# Side-chain substitutions in a nanobody against a polyketide synthase

Our target is a polyketide synthase from an unclassified Streptomyces, possibly a single domain of it: MSSNIHPHSQEGLEAWLAEQIATHVGVPSGQILPDVDFADHGLESVSAFVLCGDIETYLDLAIEPTAAWDHPTVRALAQYLRGQLDLRDGPELSGLGSAKDHGGAGS

Here is the starting nanobody, which like the target is numbered sequentially along its chain: QVQLQESGGGLVQAGGSLRLSCKASGIALSDYLFTWYRQAPGKERELVALIDDDYEYKTVDSVKGRFTISRDNVQNTVYLEMNNLKPEDTAVYYCNARDFNKSLSYWGQGTQVTVSS

A model of the two together, with the target as the first chain:
Amino acid sequence: MSSNIHPHSQEGLEAWLAEQIATHVGVPSGQILPDVDFADHGLESVSAFVLCGDIETYLDLAIEPTAAWDHPTVRALAQYLRGQLDLRDGPELSGLGSAKDHGGAGS
Amino acid sequence: QVQLQESGGGLVQAGGSLRLSCKASGIALSDYLFTWYRQAPGKERELVALIDDDYEYKTVDSVKGRFTISRDNVQNTVYLEMNNLKPEDTAVYYCNARDFNKSLSYWGQGTQVTVSS
């Protein structure tokens, strides 16, 4: 069984988020644990606000700017983001099963 | 404990202005993100504007340039100044405070804004 890390997979999102949070709090990314609240890692609310903006840029994905308050661990936020990416990409595939990329840019 | 009370709503003609207030009590709100939401009849509640404890703020595109959010730490109050109001702005407006440290939010009871044509 191969285990490739796609950047937007659950595992890839967790790794990217841990790296961003580690940068904000000034620790190595290995110290950012996936089930520990961001506040317990020392992430400040201003940094959580910035993180949400960075996520939107990184994924080209519109999210609530409150997302880090609503999903306050690396795992929970990554799960939320994976679900949002599925909603963006999934509805365009459900009715057309045969075509590859149908929707392209935009919502 | 945090308690939020909105005020300043009412009936106004299109093109008019209102200033909503959200008075917070329960002290020590410095780490709170404050958000105004609105809910029109038959619609889901939607975000309008937010401001954090470092005075960073955002407004949604539909109200950009017309609505301004601010906070006054002396009065422990968050404001939504609404200008050039349109009938589509008619809704109950709610103030929300999110406590980052506890993943909790607190809601006010809402204030009705009605914009007539």
């Amino acid at each position: 069984m191969s285990s490739n890390i796609h950047p937007h997979s659950q595992e890839g999102l967790e790794a990217w988020l841990a790296e961003q949070i580690a940068t904000h709090v000034g620790v190595p990314s290995g110290q950012i644990l996936p089930d520990v609240d961001f506040a317990d890692h020392g992430l400040e609310s201003v940094s959580a606000f910035v993180l949400c903006g960075d996520i939107e840029t990184y994924l080209d994905l519109a999210i609530e700017p409150t997302a880090a308050w609503d999903h306050p661990t690396v795992r929970a936020l990554a799960q939320y983001l994976r679900g949002q990416l599925d909603l963006r990409d999934g509805p365009e595939l459900s009715g057309l099963g045969s075509a590859k990329d149908h929707g392209g840019a935009g919502s | 404990q945090v308690q939020l009370q909105e005020s300043g709503g009412g009936l106004v003609q299109a093109g008019g202005s209102l200033r909503l207030s959200c008075k917070a009590s329960g002290i020590a709100l410095s780490d709170y993100l404050f958000t105004w939401y609105r809910q029109a009849p038959g619609k889901e509640r939607e975000l309008v504007a937010l401001i954090d404890d470092d005075y960073e703020y955002k407004t949604v595109d539909s109200v950009k340039g017309r609505f301004t959010i601010s906070r006054d730490n002396v009065q422990n109050t968050v404001y939504l100044e609404m200008n050039n109001l349109k009938p589509e702005d008619t809704a109950v407006y709610y103030c929300n405070a999110r406590d980052f440290n506890k993943s909790l939010s607190y809601w006010g009871q809402g204030t009705q804004v009605t914009v007539s044509s």

All structures and binding effects here are computed, and would need experiments to confirm them.

1. We begin with R98Q, in the nanobody's CDR3 loop. Arg98 lies against the target's Thr66 and Trp69 and forms a salt bridge with its Asp70. Predicted affinity falls, so the starting design remains the running best. The variant has no reliable placement on the target, plausibly because glutamine is shorter and lacks the charge for that bridge.

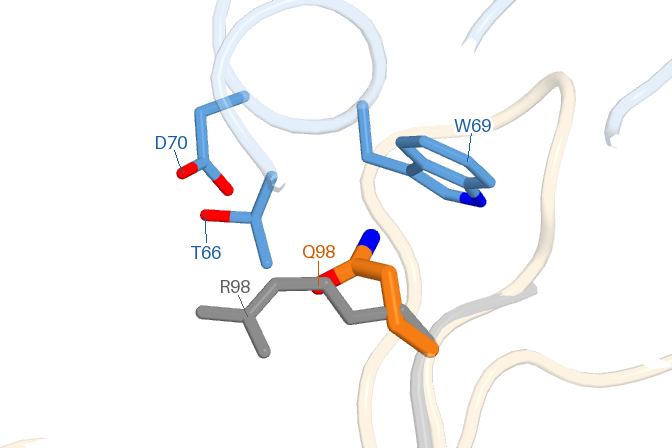
R98Q laid onto the earlier design's pose, with the old side chain in gray, the new one in orange, and target Thr66, Trp69 and Asp70 in blue. These views use one predicted model apiece and draw its polar contacts as dashes; the description keeps to bonds found in a majority of the models.

2. Next comes L33F+K58I+F100L+N101W. Leu33 touches target Thr66 and Trp69, Lys58 meets target Phe49, and Asn101 grazes target Ala39. Phe100 sits among the target's Ala39, Leu43, Glu44, Ser45, Ala48 and Trp69. This variant ranks lower than the running best, and no convincing complex emerges. The larger rings at 33 and 101 may crowd the interface, but we cannot single out any one substitution.

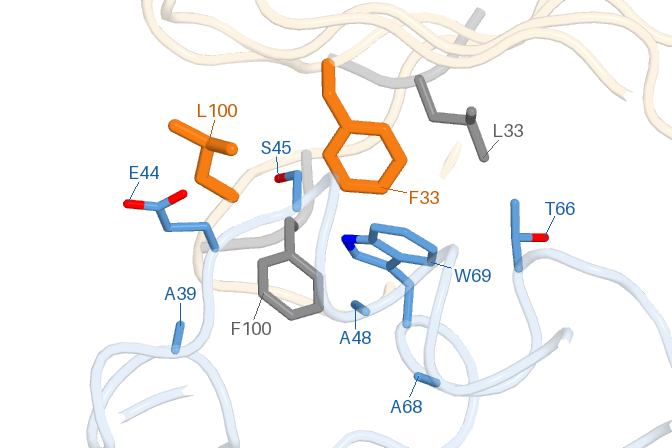
F100L and L33F with target residues including Ala39, Ala48, Thr66 and Trp69.

3. R98E reverses the charge of the arginine that pairs with target Asp70. Computed binding goes down, and we keep the starting design. The variant's position is uncertain, though glutamate would be expected to repel the aspartate. Since neutral glutamine also loses ground, the positive charge probably matters.

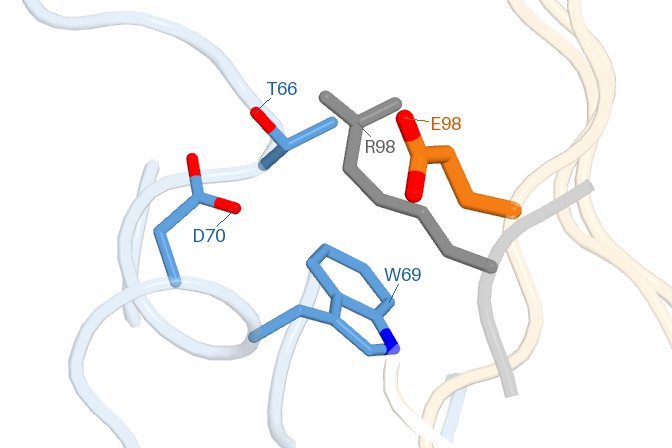
R98E beside target Thr66, Trp69 and Asp70.

4. In CDR2, E56G removes a glutamate side chain that rests on target Phe49. Predicted affinity rises sharply, and this becomes the running best. Gly56 has no stable contact itself, but the nanobody's Leu33, Asp52 and Tyr55 now gather around Phe49. Meanwhile Lys58 leaves that ring, and Leu33 leaves target Thr66. Glycine probably lets the loop settle differently, while clearing a charged group from a hydrophobic surface.

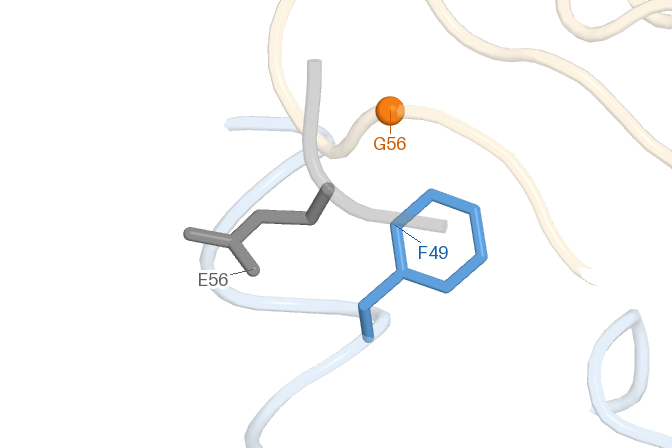
E56G next to target Phe49.

5. With E56G in place, we try L50M. Leu50 contacts the target's Phe49 and Pro65. The variant is predicted to bind far worse and is set aside, with no dependable structure to inspect. Methionine is also hydrophobic, so leucine's branched, less flexible shape may be what suits this spot.

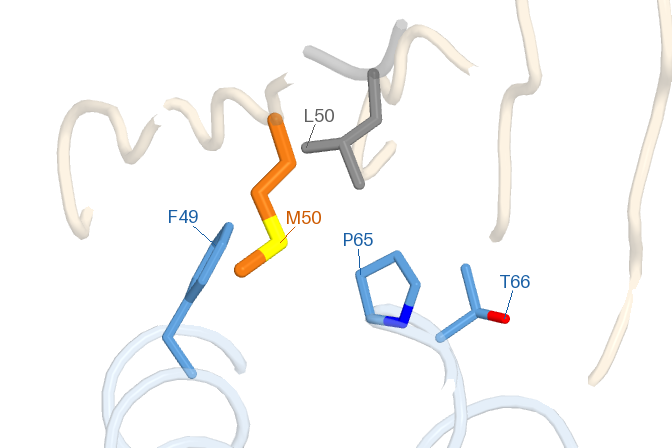
L50M with target Phe49, Pro65 and Thr66.

6. L33D puts aspartate in CDR1, where leucine now touches both Phe49 and Trp69 of the target. Predicted affinity is much lower than for the running best. The nanobody finds no clear binding position, likely because burying a carboxylate between aromatic rings strips away its water without offering a partner.

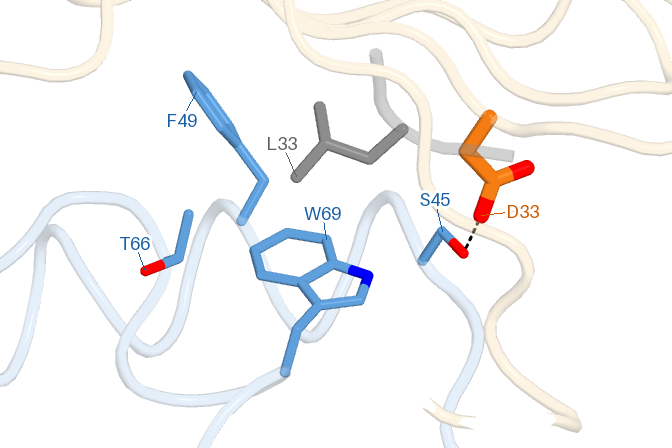
L33D among target Ser45, Phe49, Thr66 and Trp69.

7. Y55F takes the hydroxyl off Tyr55, which leans on target Phe49. Computed binding is essentially unchanged, and the running best keeps its tyrosine. Phe55 holds Phe49 and also reaches target Trp69, while the nanobody's Leu33, Leu50 and Asp52 lose touch with Phe49. The gains and losses may cancel, and the hydroxyl looks dispensable.

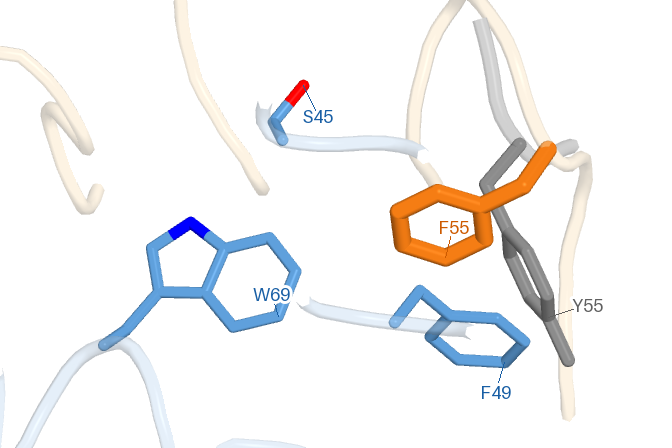
Y55F with target Ser45, Phe49 and Trp69.

8. Now consider L50P+D52L+R98Y+F100T. Leu50 and Asp52 both touch target Phe49, Arg98 pairs with target Asp70, and Phe100 covers the patch around target Ala39, Ala48 and Trp69. The combination ranks far lower and is dropped. It yields no trustworthy complex. Proline could distort the strand, tyrosine cannot make the salt bridge, and threonine offers little hydrophobic surface, so any of these may contribute.

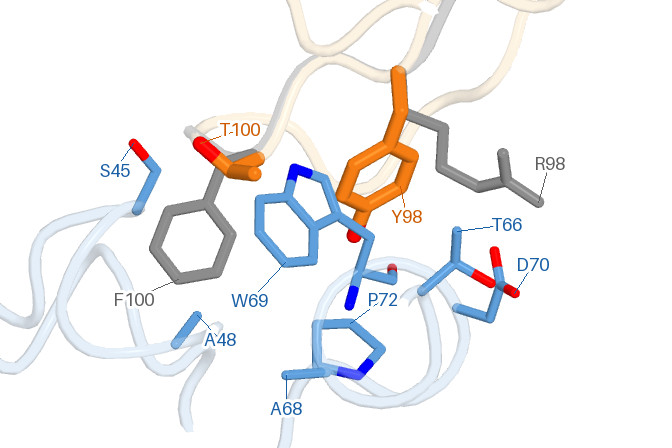
F100T and R98Y laid onto the earlier design's pose, near target residues including Ala48, Trp69 and Asp70.

9. L33I swaps the leucine against target Phe49 and Trp69 for its isomer. Predicted affinity falls steeply, so leucine stays. There is no reliable arrangement from which to read contacts. Isoleucine matches leucine in size but branches closer to the backbone, which suggests that this site is sensitive to shape.

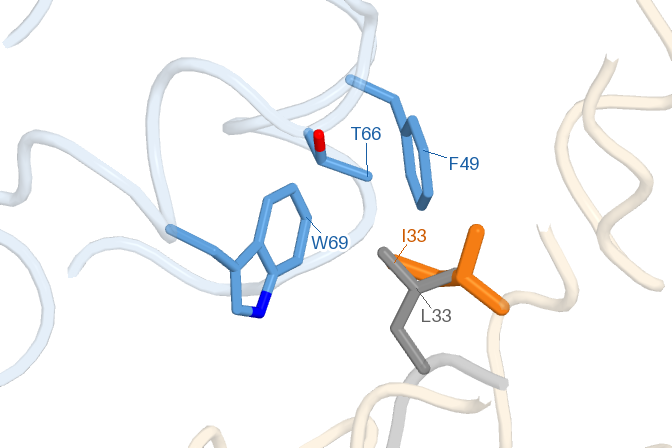
L33I beside target Phe49, Thr66 and Trp69.

10. D54S+K58G+D99R+F100L alters CDR2 and CDR3 together. Asp54 skims target Ser45 and Val46, Lys58 has no lasting contact, and Asp99 brushes target Trp69. Phe100 still occupies the patch around target Ala39 and Ala48. This variant is predicted to bind better and takes over as the running best. Ser54, Gly58 and Arg99 touch little or nothing. Leu100 keeps target Ala39, Ala48 and Trp69, trades Leu43, Glu44 and Ser45 for Phe38 and Ala68, and makes a backbone-to-backbone hydrogen bond with Ala39. Elsewhere, Asp52 hydrogen-bonds to target Ser45 and Lys102 to the backbone of target Asp35, while Asn101 moves from target Ala39 to Asp37. Arg98 loses target Thr66, and Ser103 loses its hydrogen bond to target Asp37. Leucine may seat CDR3 more snugly, but F100L also appears in the lower-ranking variant 2, and the credit belongs to the whole set.

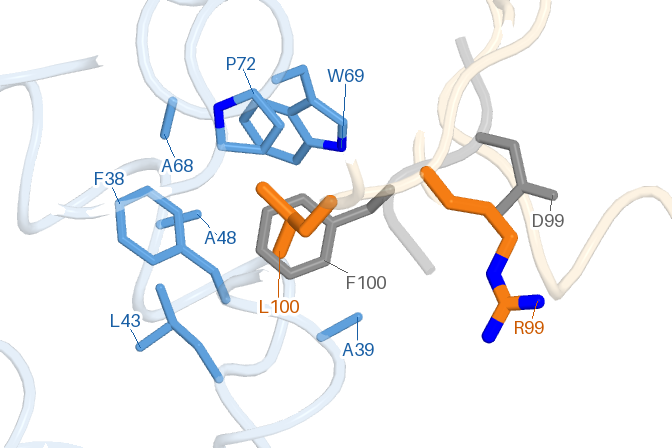
F100L and D99R with target residues including Phe38, Ala39, Ala48, Ala68 and Trp69.

11. On that background comes T35L+L50T+L100F+N101W. Thr35 just reaches target Thr66, Leu50 spans target Phe49 and Pro65, Leu100 fills its hydrophobic pocket, and Asn101 rests on target Asp37. Computed binding goes down a long way, and none of these is kept. The nanobody docks differently, with Leu35 on target Phe49 and Thr50 on target Ser45 and Val46. The backbones of Phe100 and Trp101 hydrogen-bond to target Thr66 and Asp70, respectively. These contacts apparently cannot make up for leaving the pocket.

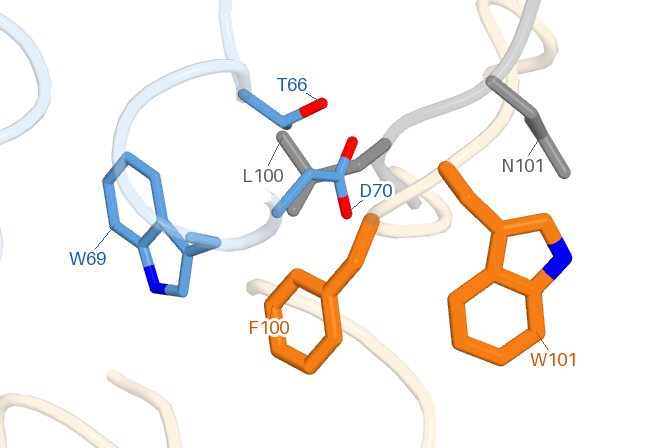
L100F and N101W with target Thr66, Trp69 and Asp70, the old binder laid onto the new pose.

12. L33D returns, now in a design where Leu33 lies against target Trp69. It ranks far below the running best and gives no well-defined complex. As before, a charge probably cannot replace hydrocarbon beside the indole ring.

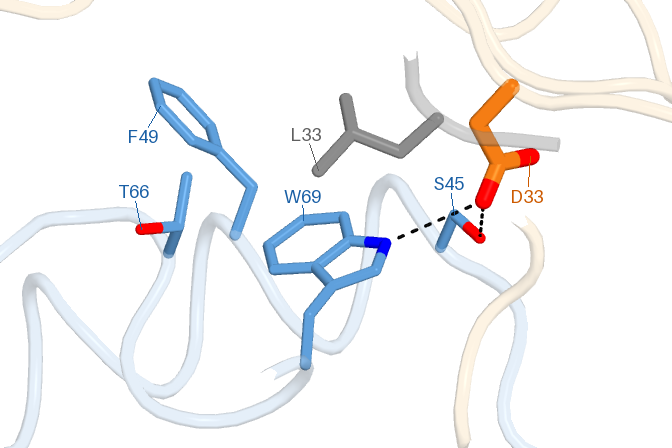
L33D with target Ser45, Phe49, Thr66 and Trp69.

13. L33G removes that same side chain from target Trp69 altogether. Predicted affinity is far lower, and Leu33 is retained. The binding geometry is unresolved, but glycine adds no charge, so simply losing leucine's packing appears to be costly.

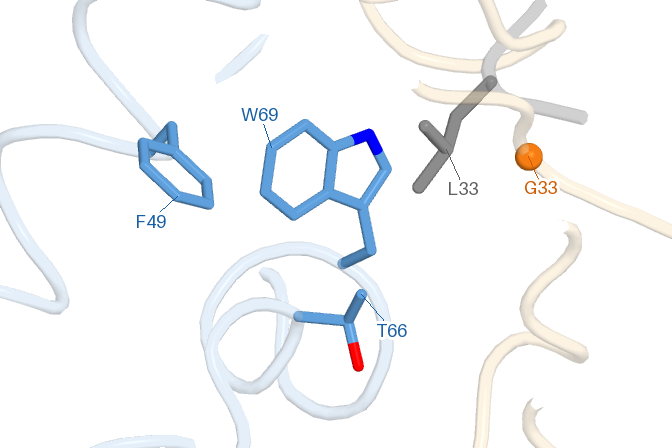
L33G near target Phe49, Thr66 and Trp69.

14. With L50V, we shorten the side chain that spans target Phe49 and Pro65. The variant is predicted to bind worse, leaving the running best in place. Val50 loses both contacts and only brushes target Thr66. Valine seems too short to bridge this surface.

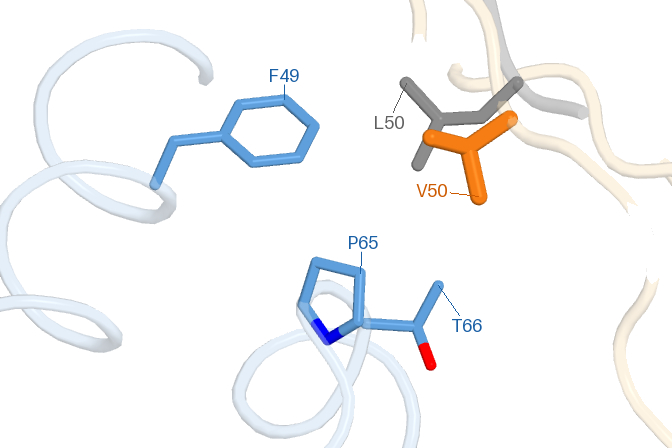
L50V beside target Phe49, Pro65 and Thr66.

15. Y55G deletes the ring that Tyr55 sets against target Phe49. Predicted affinity falls heavily, and the substitution is discarded. No binding position can be assigned with confidence. Given that phenylalanine is tolerated in variant 7, the aromatic ring is probably the useful part, although another glycine might also loosen the loop.

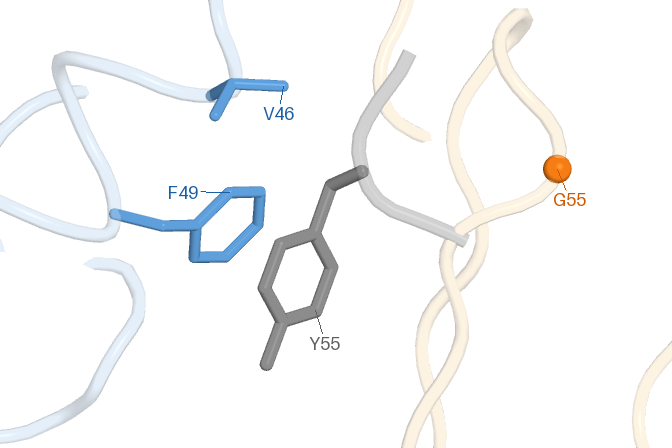
Y55G laid onto the earlier design's pose, with target Val46 and Phe49.

16. L33M offers an unbranched hydrophobic chain in place of the leucine on target Trp69. This ranks much lower than the running best. Met33 touches target Phe49, Thr66 and Trp69, but the whole nanobody sits differently, so more neighbors for one residue need not mean a better interface. Together with aspartate, isoleucine and glycine, this points to a preference for leucine's particular shape.

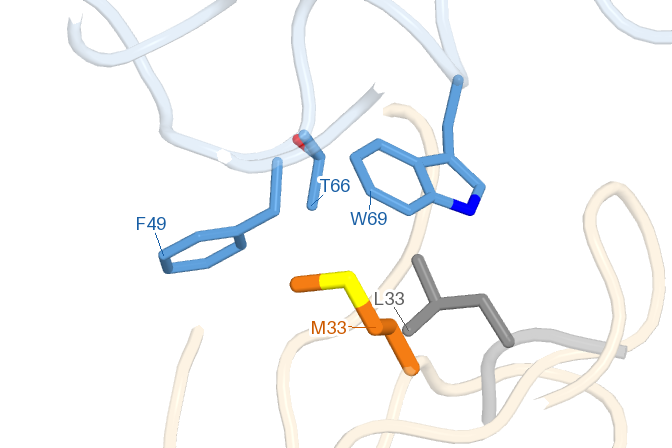
L33M with target Phe49, Thr66 and Trp69.

17. We turn to L50S+Y55G+N101Y+K102S. Leu50 and Tyr55 contact target Phe49, and Asn101 contacts target Asp37. Lys102 hydrogen-bonds with the target's Asp35 and Asp37 and lies along its Pro72 and Thr73. Computed binding goes down sharply, so the running best stands. In a rearranged complex, Ser50 only grazes the target, Gly55 and Ser102 make no persistent contact, and Tyr101 finds target Ser45 and Trp69. Y55G is damaging on its own, so we learn little about the other substitutions.

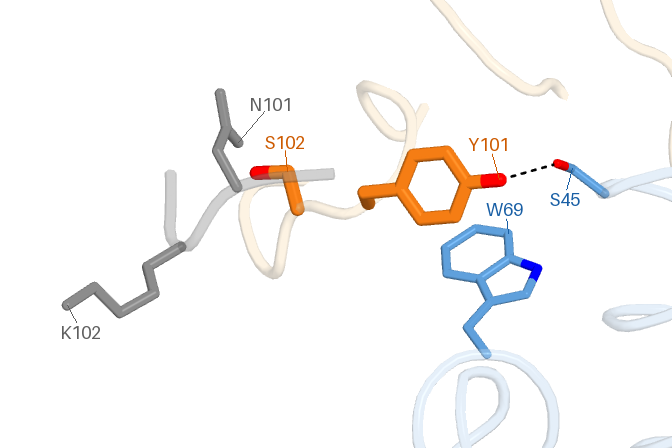
K102S and N101Y with target Ser45 and Trp69, the old binder laid onto the new pose.

18. Now take L33I+D52S+L100I+N101R. Leu33 meets target Trp69, Asp52 engages target Ser45 and Phe49, Leu100 sits in the pocket by target Phe38, and Asn101 touches target Asp37. Predicted affinity is much lower, and the set is not carried forward. The nanobody shifts: Ile33 lands on target Phe49 and Pro65, Ser52 disengages, Ile100 skims target Pro65 and Thr66, and Arg101 lies against target Glu64. Judging from variant 9, L33I could account for much of the loss.

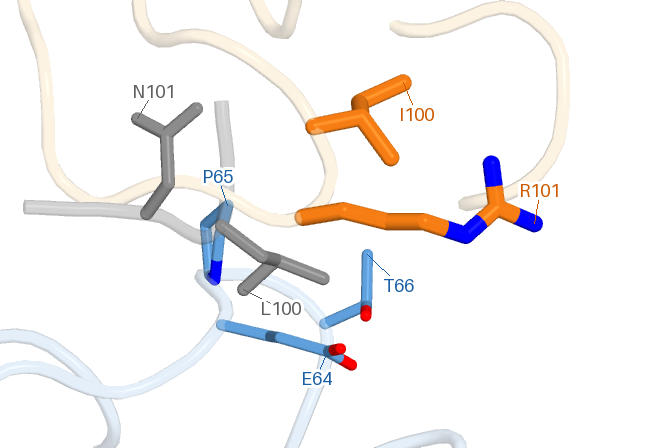
L100I and N101R with target Glu64, Pro65 and Thr66, the old binder laid onto the new pose.

19. N101S puts a smaller polar side chain where asparagine rests against target Asp37. Computed binding goes up, making this the running best. Ser101 keeps that contact and adds a hydrogen bond to Asp37, while Lys102 lets go of target Thr73. The short side chain probably places its hydroxyl well for the carboxylate.

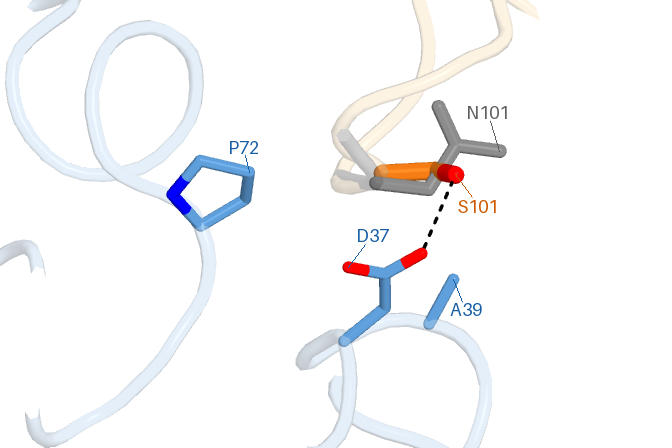
N101S with target Asp37, Ala39 and Pro72.

The best design overall carries D54S+E56G+K58G+D99R+F100L+N101S. It ranks far higher than the start, and its interface is predicted with confidence. Here is its sequence: QVQLQESGGGLVQAGGSLRLSCKASGIALSDYLFTWYRQAPGKERELVALIDDSYGYGTVDSVKGRFTISRDNVQNTVYLEMNNLKPEDTAVYYCNARRLSKSLSYWGQGTQVTVSS

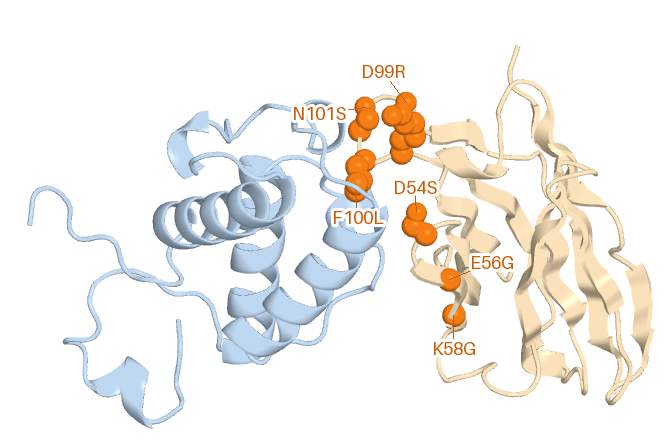
The whole final complex, with the target in pale blue, the nanobody in pale orange, and side chains that differ from the start as orange spheres.

So what does this target want from a binder? The predictions favor closely fitted hydrophobic cover for its Phe49 and Trp69. The nanobody's Leu33 touches both rings, Leu50 spans target Phe49 and Pro65, and framework Leu47 adds target Pro65 and Thr66. Position 55 favors an aromatic ring, either tyrosine or phenylalanine. Glycine at 56 seems to let CDR2 close around target Phe49, where Asp52 also hydrogen-bonds to target Ser45.

In CDR3, the predictions favor arginine at 98, lying on target Trp69 and pairing with Asp70. Leucine at 100 fits the pocket formed by target Phe38, Ala39, Leu43, Ala48, Ala68 and Trp69, although its advantage over phenylalanine is never tested alone. Target Asp37 is served by a small hydrogen-bond donor at 101 and a salt bridge from Lys102.

The predictions argue against neutralizing or reversing the charge at 98, stripping the ring from 55, and replacing the leucines at 33 and 50. At those leucines, even substitutions that look conservative lower predicted affinity, so shape appears to matter along with hydrophobicity.